# Fitting a nanobody to the strands and loops of a Bradyrhizobium histidine kinase

The surface covered by this nanobody was a face of β-strands and adjoining loops on a histidine kinase from Bradyrhizobium, possibly a single domain of it. Every structure and binding verdict here came from computation, and none was measured.

Target sequence: MNMRYFLNDVVEKVFQSLAPSGPIAFQVVCEDVYLANNHALAIGMITNELVTNSLKYGFPCDRPGHIVVAFSSESGIDLSVSDNGVGLREGADPGGLGSRIVLLLMQQLEGEIAYQRLDPGLRVHVRAHPR

Starting nanobody: QVQLQESGGGLVQAGGSLRLSCKASGITLSLTIMTWYRQAPGKERELVALIASNGNIYTVDSVKGRFTISRDNVQNTVYLEMNNLKPEDTAVYYCNAWNVRNAESYWGQGTQVTVSS

In silico complex, binder last:
Amino acid sequence: MNMRYFLNDVVEKVFQSLAPSGPIAFQVVCEDVYLANNHALAIGMITNELVTNSLKYGFPCDRPGHIVVAFSSESGIDLSVSDNGVGLREGADPGGLGSRIVLLLMQQLEGEIAYQRLDPGLRVHVRAHPR
Amino acid sequence: QVQLQESGGGLVQAGGSLRLSCKASGITLSLTIMTWYRQAPGKERELVALIASNGNIYTVDSVKGRFTISRDNVQNTVYLEMNNLKPEDTAVYYCNAWNVRNAESYWGQGTQVTVSS
């Protein structure tokens, strides 16, 4: 599956579905790379959940902003979803926001997920070396 | 070292115009998302307009049709053309550069815009 076209389609559909009231832009940074369908679908579902979280929580009160989805497969799977929204609240547990679907998909990919506070915003980073 | 320097602010009458500039050094604008923010006294910093690395432009509704963001890659400068200014546009305006590969963020020092009635 061509990841550039697939991830663009995933993000476009999330934006259409949530129809954010503020002006929020997105960009997908991905070269023409191919993954096996089961890995591509897992990455697509993770991307869907992470972009949904950015739109639902990163831009309260019609805050405008931007979301960047970056994907690379040079050294295994490397997916990040970054926003310039409000970030995580002080004292919030970044791992406690994960959906059950994301956790199961991370087990399937034998991957790890990390959260990084930005100024402004948040980055969620997924890395994996699937077989 | 990345540096952003805003200029072009000042005092202007309502209905007037200003052109803000953000000159960047140590960064390539075609690899960044450039954003103008503003912060009025006692308020949170709010996004005004952005230009993505691919040239796509977004402008918030409150200034749409009045403010225009643009980019000059040769001069490594981003502009905000502000027309038909209103007292509620009074704020410190900040330029932000956001790298699309690593989400590193850089801020300028800000330039004051004051719109008198």
């Amino acid at each position: 599956m061509n990841m550039r076209y697939f991830l663009n389609d995933v993000v476009e559909k999330v934006f259409q579905s949530l129809a954010p009231s503020g002006p929020i832009a997105f960009q997908v940074v991905c070269e023409d790379v191919y993954l096996a369908n089961n890995h591509a679908l897992a990455i697509g579902m993770i991307t869907n959940e992470l972009v949904t979280n950015s739109l639902k929580y990163g831009f309260p009160c019609d805050r405008p902003g931007h979301i960047v989805v970056a994907f690379s497969s040079e050294s295994g799977i490397d997916l990040s979803v970054s926003d310039n929204g409000v970030g995580l609240r002080e004292g919030a547990d970044p791992g406690g926001l994960g959906s059950r679907i994301v956790l199961l998909l991370m087990q399937q990919l034998e991957g790890e997920i990390a959260y990084q506070r930005l100024d402004p915003g948040l980055r969620v980073h997924v890395r994996a070396h699937p077989r | 070292q990345v540096q952003l320097q805003e200029s072009g602010g000042g005092l202007v009458q309502a209905g007037g115009s200003l052109r803000l500039s953000c000159k960047a050094s140590g960064i390539t604008l075609s690899l960044t998302i450039m954003t103008w923010y503003r912060q009025a006294p006692g308020k949170e910093r709010e996004l005004v307009a952005l230009i993505a690395s691919n040239g796509n432009i977004y402008t918030v509704d409150s200034v749409k049709g009045r403010f225009t963001i643009s980019r000059d890659n040769v001069q490594n400068t981003v502009y905000l053309e502000m027309n038909n200014l209103k007292p509620e546009d009074t704020a410190v305006y900040y330029c932000n550069a956001w790298n699309v590969r690593n989400a590193e963020s850089y801020w300028g020092q800000g330039t004051q815009v004051t719109v008198s009635s």

Numbering runs sequentially along each chain and follows no antibody scheme. Each candidate was built from the current lead and compared with it, and all mutations were in the binder.

## The CDRs against the strands and loops

The first candidate carried V100M in CDR3, where valine had grazed the target's Gln27, Val29 and Val68. It was predicted to be harmful. No reliable pose emerged, so it was only an inference that methionine was too long for this spot.

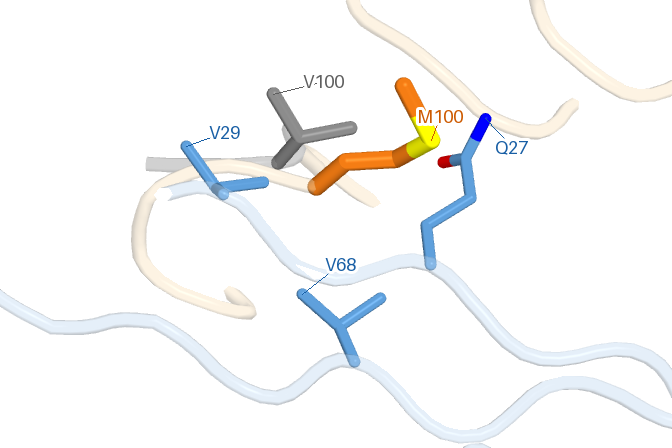
V100M beside target Gln27, Val29 and Val68, with the old side chain gray, the new one orange and target residues blue. Each close-up shows one of several predicted models, with close polar atoms joined by dashes; the text goes by what most predictions agree on, which may be fewer bonds.

Next, I33H was paired with S105T. Ile33 in CDR1 had rested against target His66, while Ser105 in CDR3 had hydrogen-bonded to the backbone of target Asp119. The pair was predicted to impair binding and could not be placed with confidence. A polar ring replacing a hydrophobic contact, an added methyl beside a hydrogen bond, or both could have been responsible.

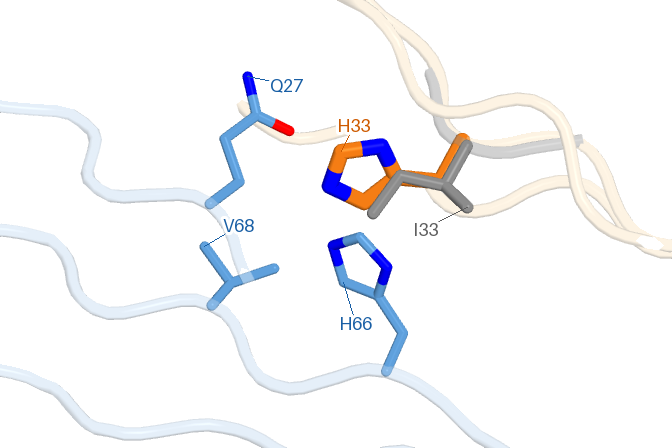
I33H laid onto the earlier pose, with target Gln27, His66 and Val68.

Y58N and A103L also came together. Tyr58 in CDR2 had lain against target Pro23 and Ala25, and Ala103 in CDR3 had brushed target Ser82, Leu118 and Arg123. This candidate was predicted to be harmful. Its pose was uncertain, and lost aromatic packing could not be separated from possible crowding by leucine.

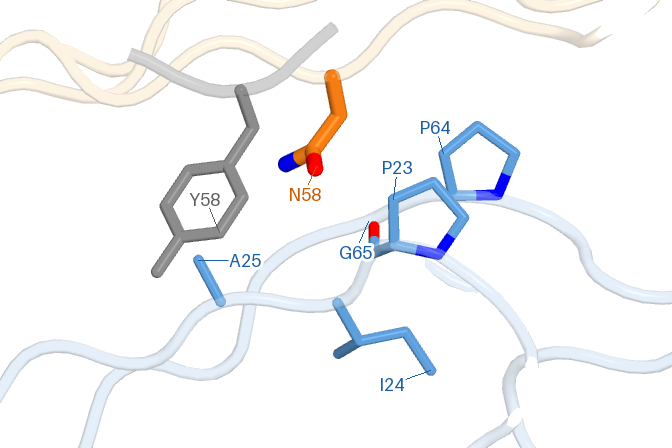
Y58N near target Pro23, Ala25 and Pro64.

S105L replaced the serine that bonded to the target's Asp119 backbone. The prediction was impaired binding, with no dependable pose. Leucine has no hydroxyl, and since threonine had appeared in an unsuccessful pair, the site may have favored a side chain both small and polar.

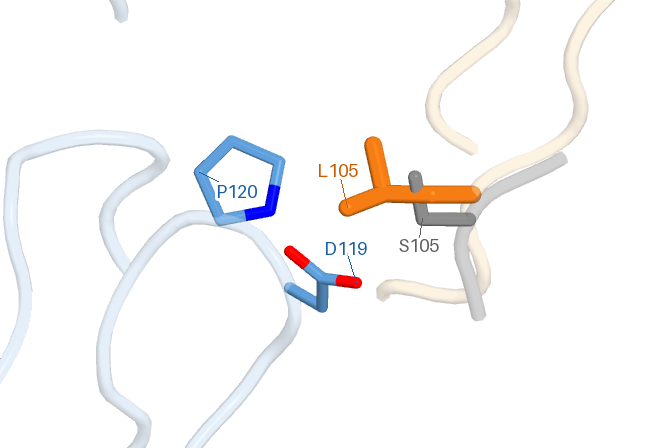
S105L beside target Asp119 and Pro120.

A103I enlarged the alanine lying close to target Ser82, Leu118 and Arg123. It was predicted to be harmful. The complex was too uncertain to read, but a bulky, branched side chain may have lacked room.

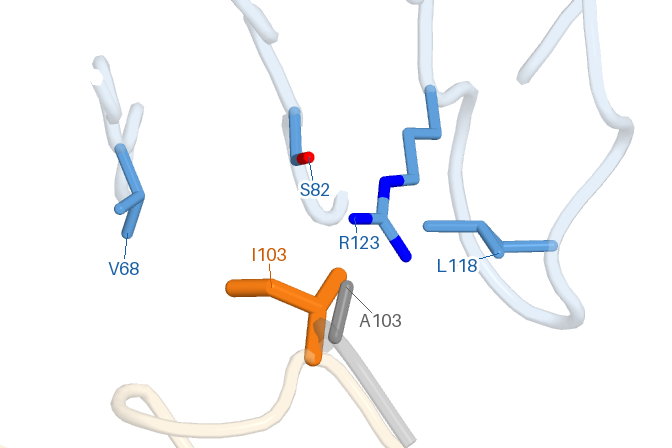
A103I among target Val68, Ser82, Leu118 and Arg123.

## CDR2 near Gln27

S53E changed a serine that had hydrogen-bonded to target Gln27. It was predicted to be harmless but brought no gain, so the starting design remained the current lead. Glu53 only skimmed target His66. Elsewhere, binder Tyr37 bonded to target Arg63, Leu50 took over from Val60 against target Pro64, and Trp98 traded target Ser82 for His66. These adjustments may have offset the lost bond.

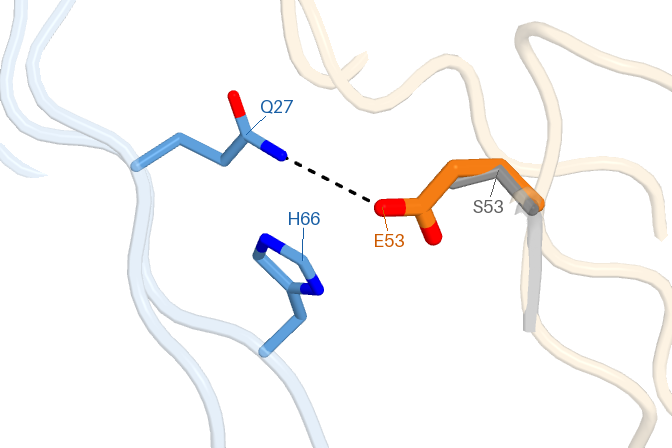
S53E with target Gln27 and His66, the old binder laid onto the new pose.

## CDR3 from Val29 to Arg123

V100L revisited the valine in light contact with target Gln27, Val29 and Val68. Leucine was predicted to impair binding and gave no trustworthy pose. Together with methionine, it suggested that a longer hydrophobic side chain fitted less well than compact valine.

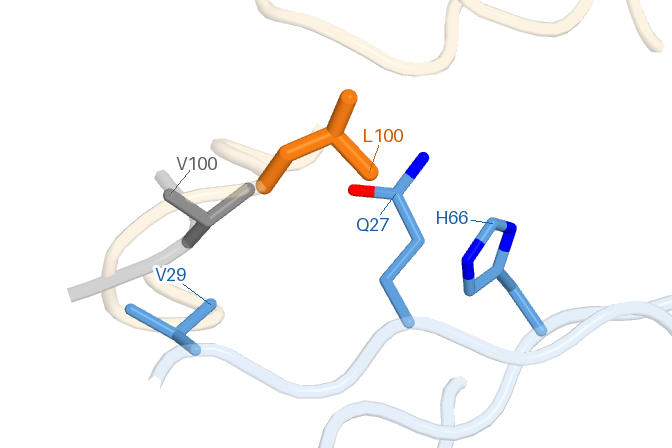
V100L near target Gln27, Val29 and His66.

N102E altered a residue whose backbone had hydrogen-bonded to target Arg123. The mutation was predicted to be harmful, and no clear pose was available to explain why. Placing an acid near an arginine was evidently not enough, perhaps because a salt bridge also needs suitable geometry.

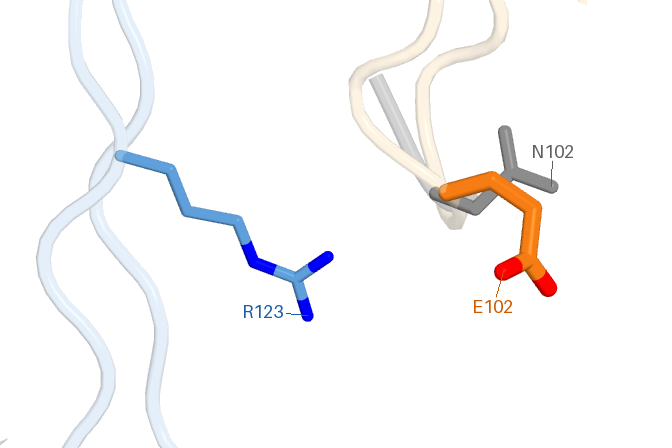
N102E beside target Arg123.

A103Q put a polar side chain where alanine had lightly met target Ser82, Leu118 and Arg123. It was predicted to impair binding, leaving the placement unresolved. Since glutamine fared like isoleucine, size seemed a likelier problem than polarity.

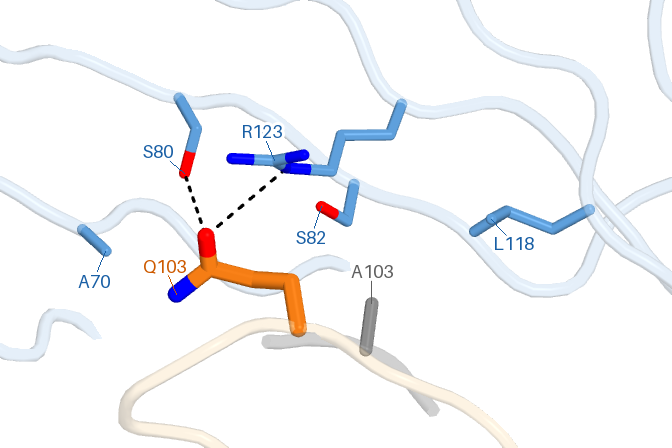
A103Q with target Ala70, Ser80, Ser82, Leu118 and Arg123.

## CDR2 and CDR3 across the sheet

S53T and A103P were combined, changing the serine bonded to target Gln27 and the alanine near target Ser82, Leu118 and Arg123. The combination was predicted to be helpful and became the current lead.

Thr53 had no consistent partner, while Pro103 settled against target Val68 and Ser82 and made a backbone hydrogen bond to Arg123. Binder Tyr37 bonded to target Arg63, and Trp98 reached target Asn84 and Leu118. The binder lost Arg45's salt bridge to target Asp119, Val60's packing and Asn102's backbone bond. Compact proline may have steadied CDR3 without crowding it, but neither mutation could be credited alone.

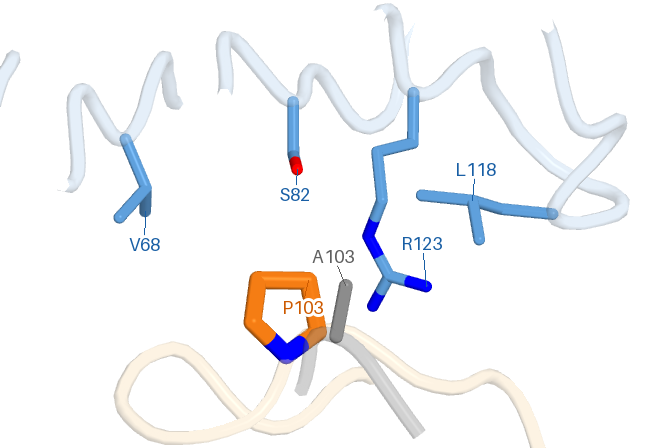
A103P among target Val68, Ser82, Leu118 and Arg123.

W98F changed the CDR3 tryptophan that spanned target Val68, Ser82, Asp83, Asn84, Leu118 and Pro120 and bonded to the Pro120 backbone. It was predicted to be harmful and was dropped. No convincing pose remained, plausibly because phenylalanine covers less surface and lacks the indole NH donor.

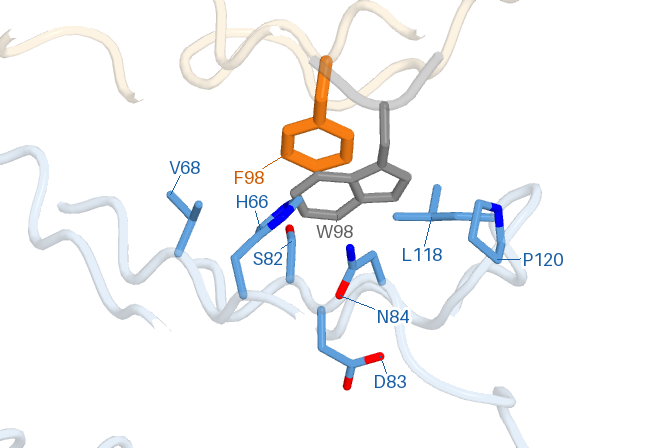
W98F with target His66, Val68, Ser82, Asp83, Asn84, Leu118 and Pro120.

A52L replaced a CDR2 alanine that had no stable target contact in the current lead. It was predicted to improve binding greatly and was carried forward. The pose shifted, with Leu52 lying against target Ala25 and Gln27, and Thr53 bonding to Gln27 through both backbone and side chain. Binder Tyr37 switched from target Arg63 to Asn84, while Trp98 and Pro103 lost their packing against target Pro120 and Val68, respectively. Leucine probably filled space that alanine could not reach, seating CDR2 along the strand.

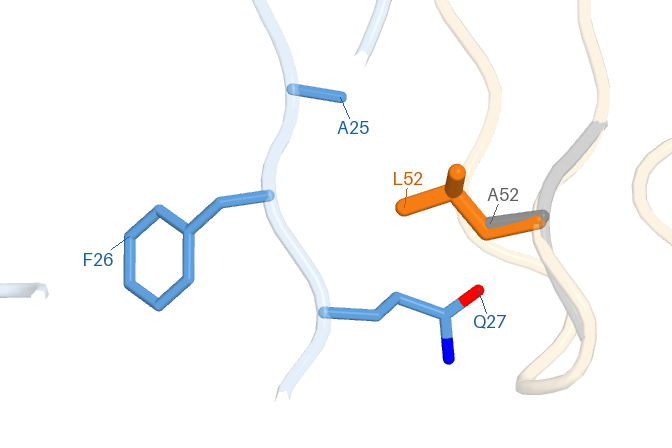
A52L with target Ala25, Phe26 and Gln27, the old binder laid onto the new pose.

## CDR3 around Arg123

N102T changed an asparagine that by then only grazed target Arg123. Predicted to be helpful, it joined the current lead. The backbones of binder Thr102 and Asn99 bonded to Arg123, and Trp98 bonded to the target's Pro120 backbone. Pro103 moved from target Ser82 and Arg123 to Gln116, and binder Arg101 left target Val29. Unlike long, flexible glutamate, β-branched threonine may have favored a loop shape that presented its backbone to the arginine.

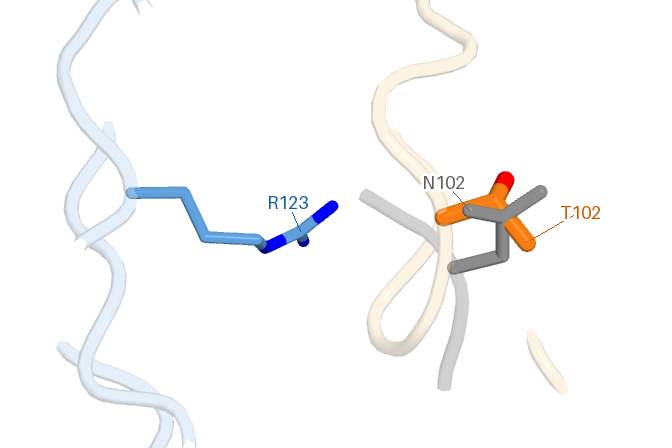
N102T beside target Arg123.

P103A restored alanine where proline had leaned on target Gln116. The reversal was predicted to be harmless, and with no advantage to it, proline stayed. Ala103 met target Leu118 and Thr53 added packing against target Gln27, while binder Trp98, Asn99 and Trp107 lost hydrogen bonds. In this background, compactness apparently mattered more than the proline ring.

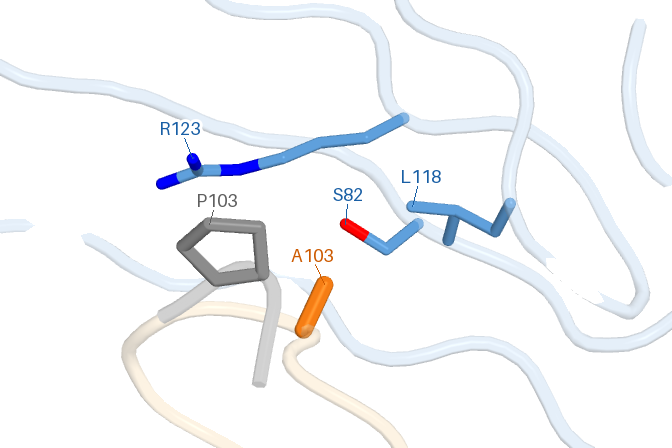
P103A with target Ser82, Leu118 and Arg123, the old binder laid onto the new pose.

## CDR1 outside the contact surface

L29F exchanged a CDR1 leucine that had no lasting contact with the target. It was predicted to improve binding and was kept. Phe29 made no lasting contact either, but Trp98 gained packing against target Asn84, and binder Arg101 bonded to the backbone of target Phe71. Arg101's own backbone replaced those of Asn99 and Thr102 as the partner of target Arg123. Direct contacts did not explain the gain, although repacking within the nanobody might have repositioned CDR3.

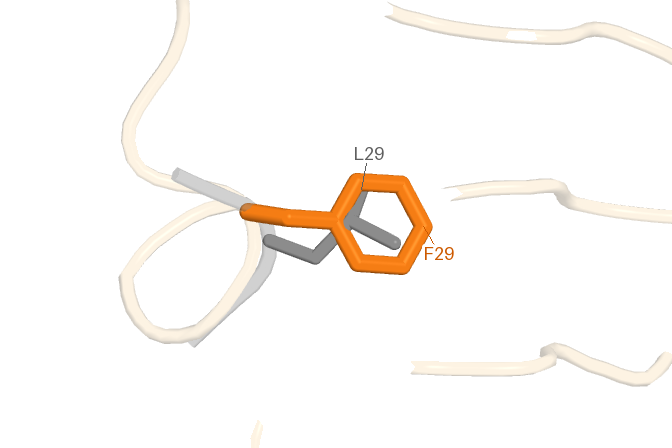
L29F, with no target residue close enough to be drawn.

## The whole interface

The best design carried L29F, A52L, S53T, N102T and A103P. It was predicted to bind far better than the start, with a confidently modelled interface.

Final nanobody: QVQLQESGGGLVQAGGSLRLSCKASGITFSLTIMTWYRQAPGKERELVALILTNGNIYTVDSVKGRFTISRDNVQNTVYLEMNNLKPEDTAVYYCNAWNVRTPESYWGQGTQVTVSS

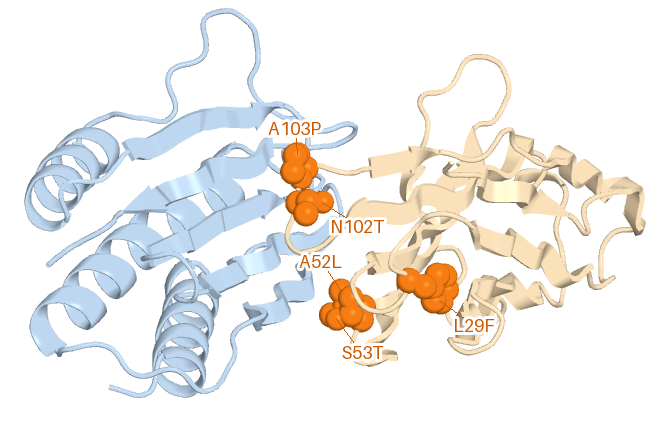
The final complex, with the target pale blue, the binder pale orange and side chains that differ from the start as orange spheres.

The predictions favored a broad tryptophan at binder position 98, covering the target from His66 and Val68 to Leu118. In CDR2 they favored hydrophobic Leu52, the largest single gain, with Thr53 hydrogen-bonding to target Gln27. They also preferred Thr102 and Phe29, probably for their effects on loop shape, since target Arg123 was repeatedly engaged through the CDR3 backbone.

Around that core, binder Ile33, Leu47, Leu50, Tyr58 and Val60 supplied hydrophobic packing along target Pro64 to His66, although none was tested alone. Ser105 and Trp107 offered hydrogen bonds to target Asp119, as Tyr37 did to target Asn84.

The predictions favored keeping the rest of the tested CDR3 positions compact: valine at 100, proline or alanine at 103 and serine at 105. They disfavored longer side chains at 100 and 103, leucine at 105, glutamate at 102 and the smaller phenylalanine ring at 98.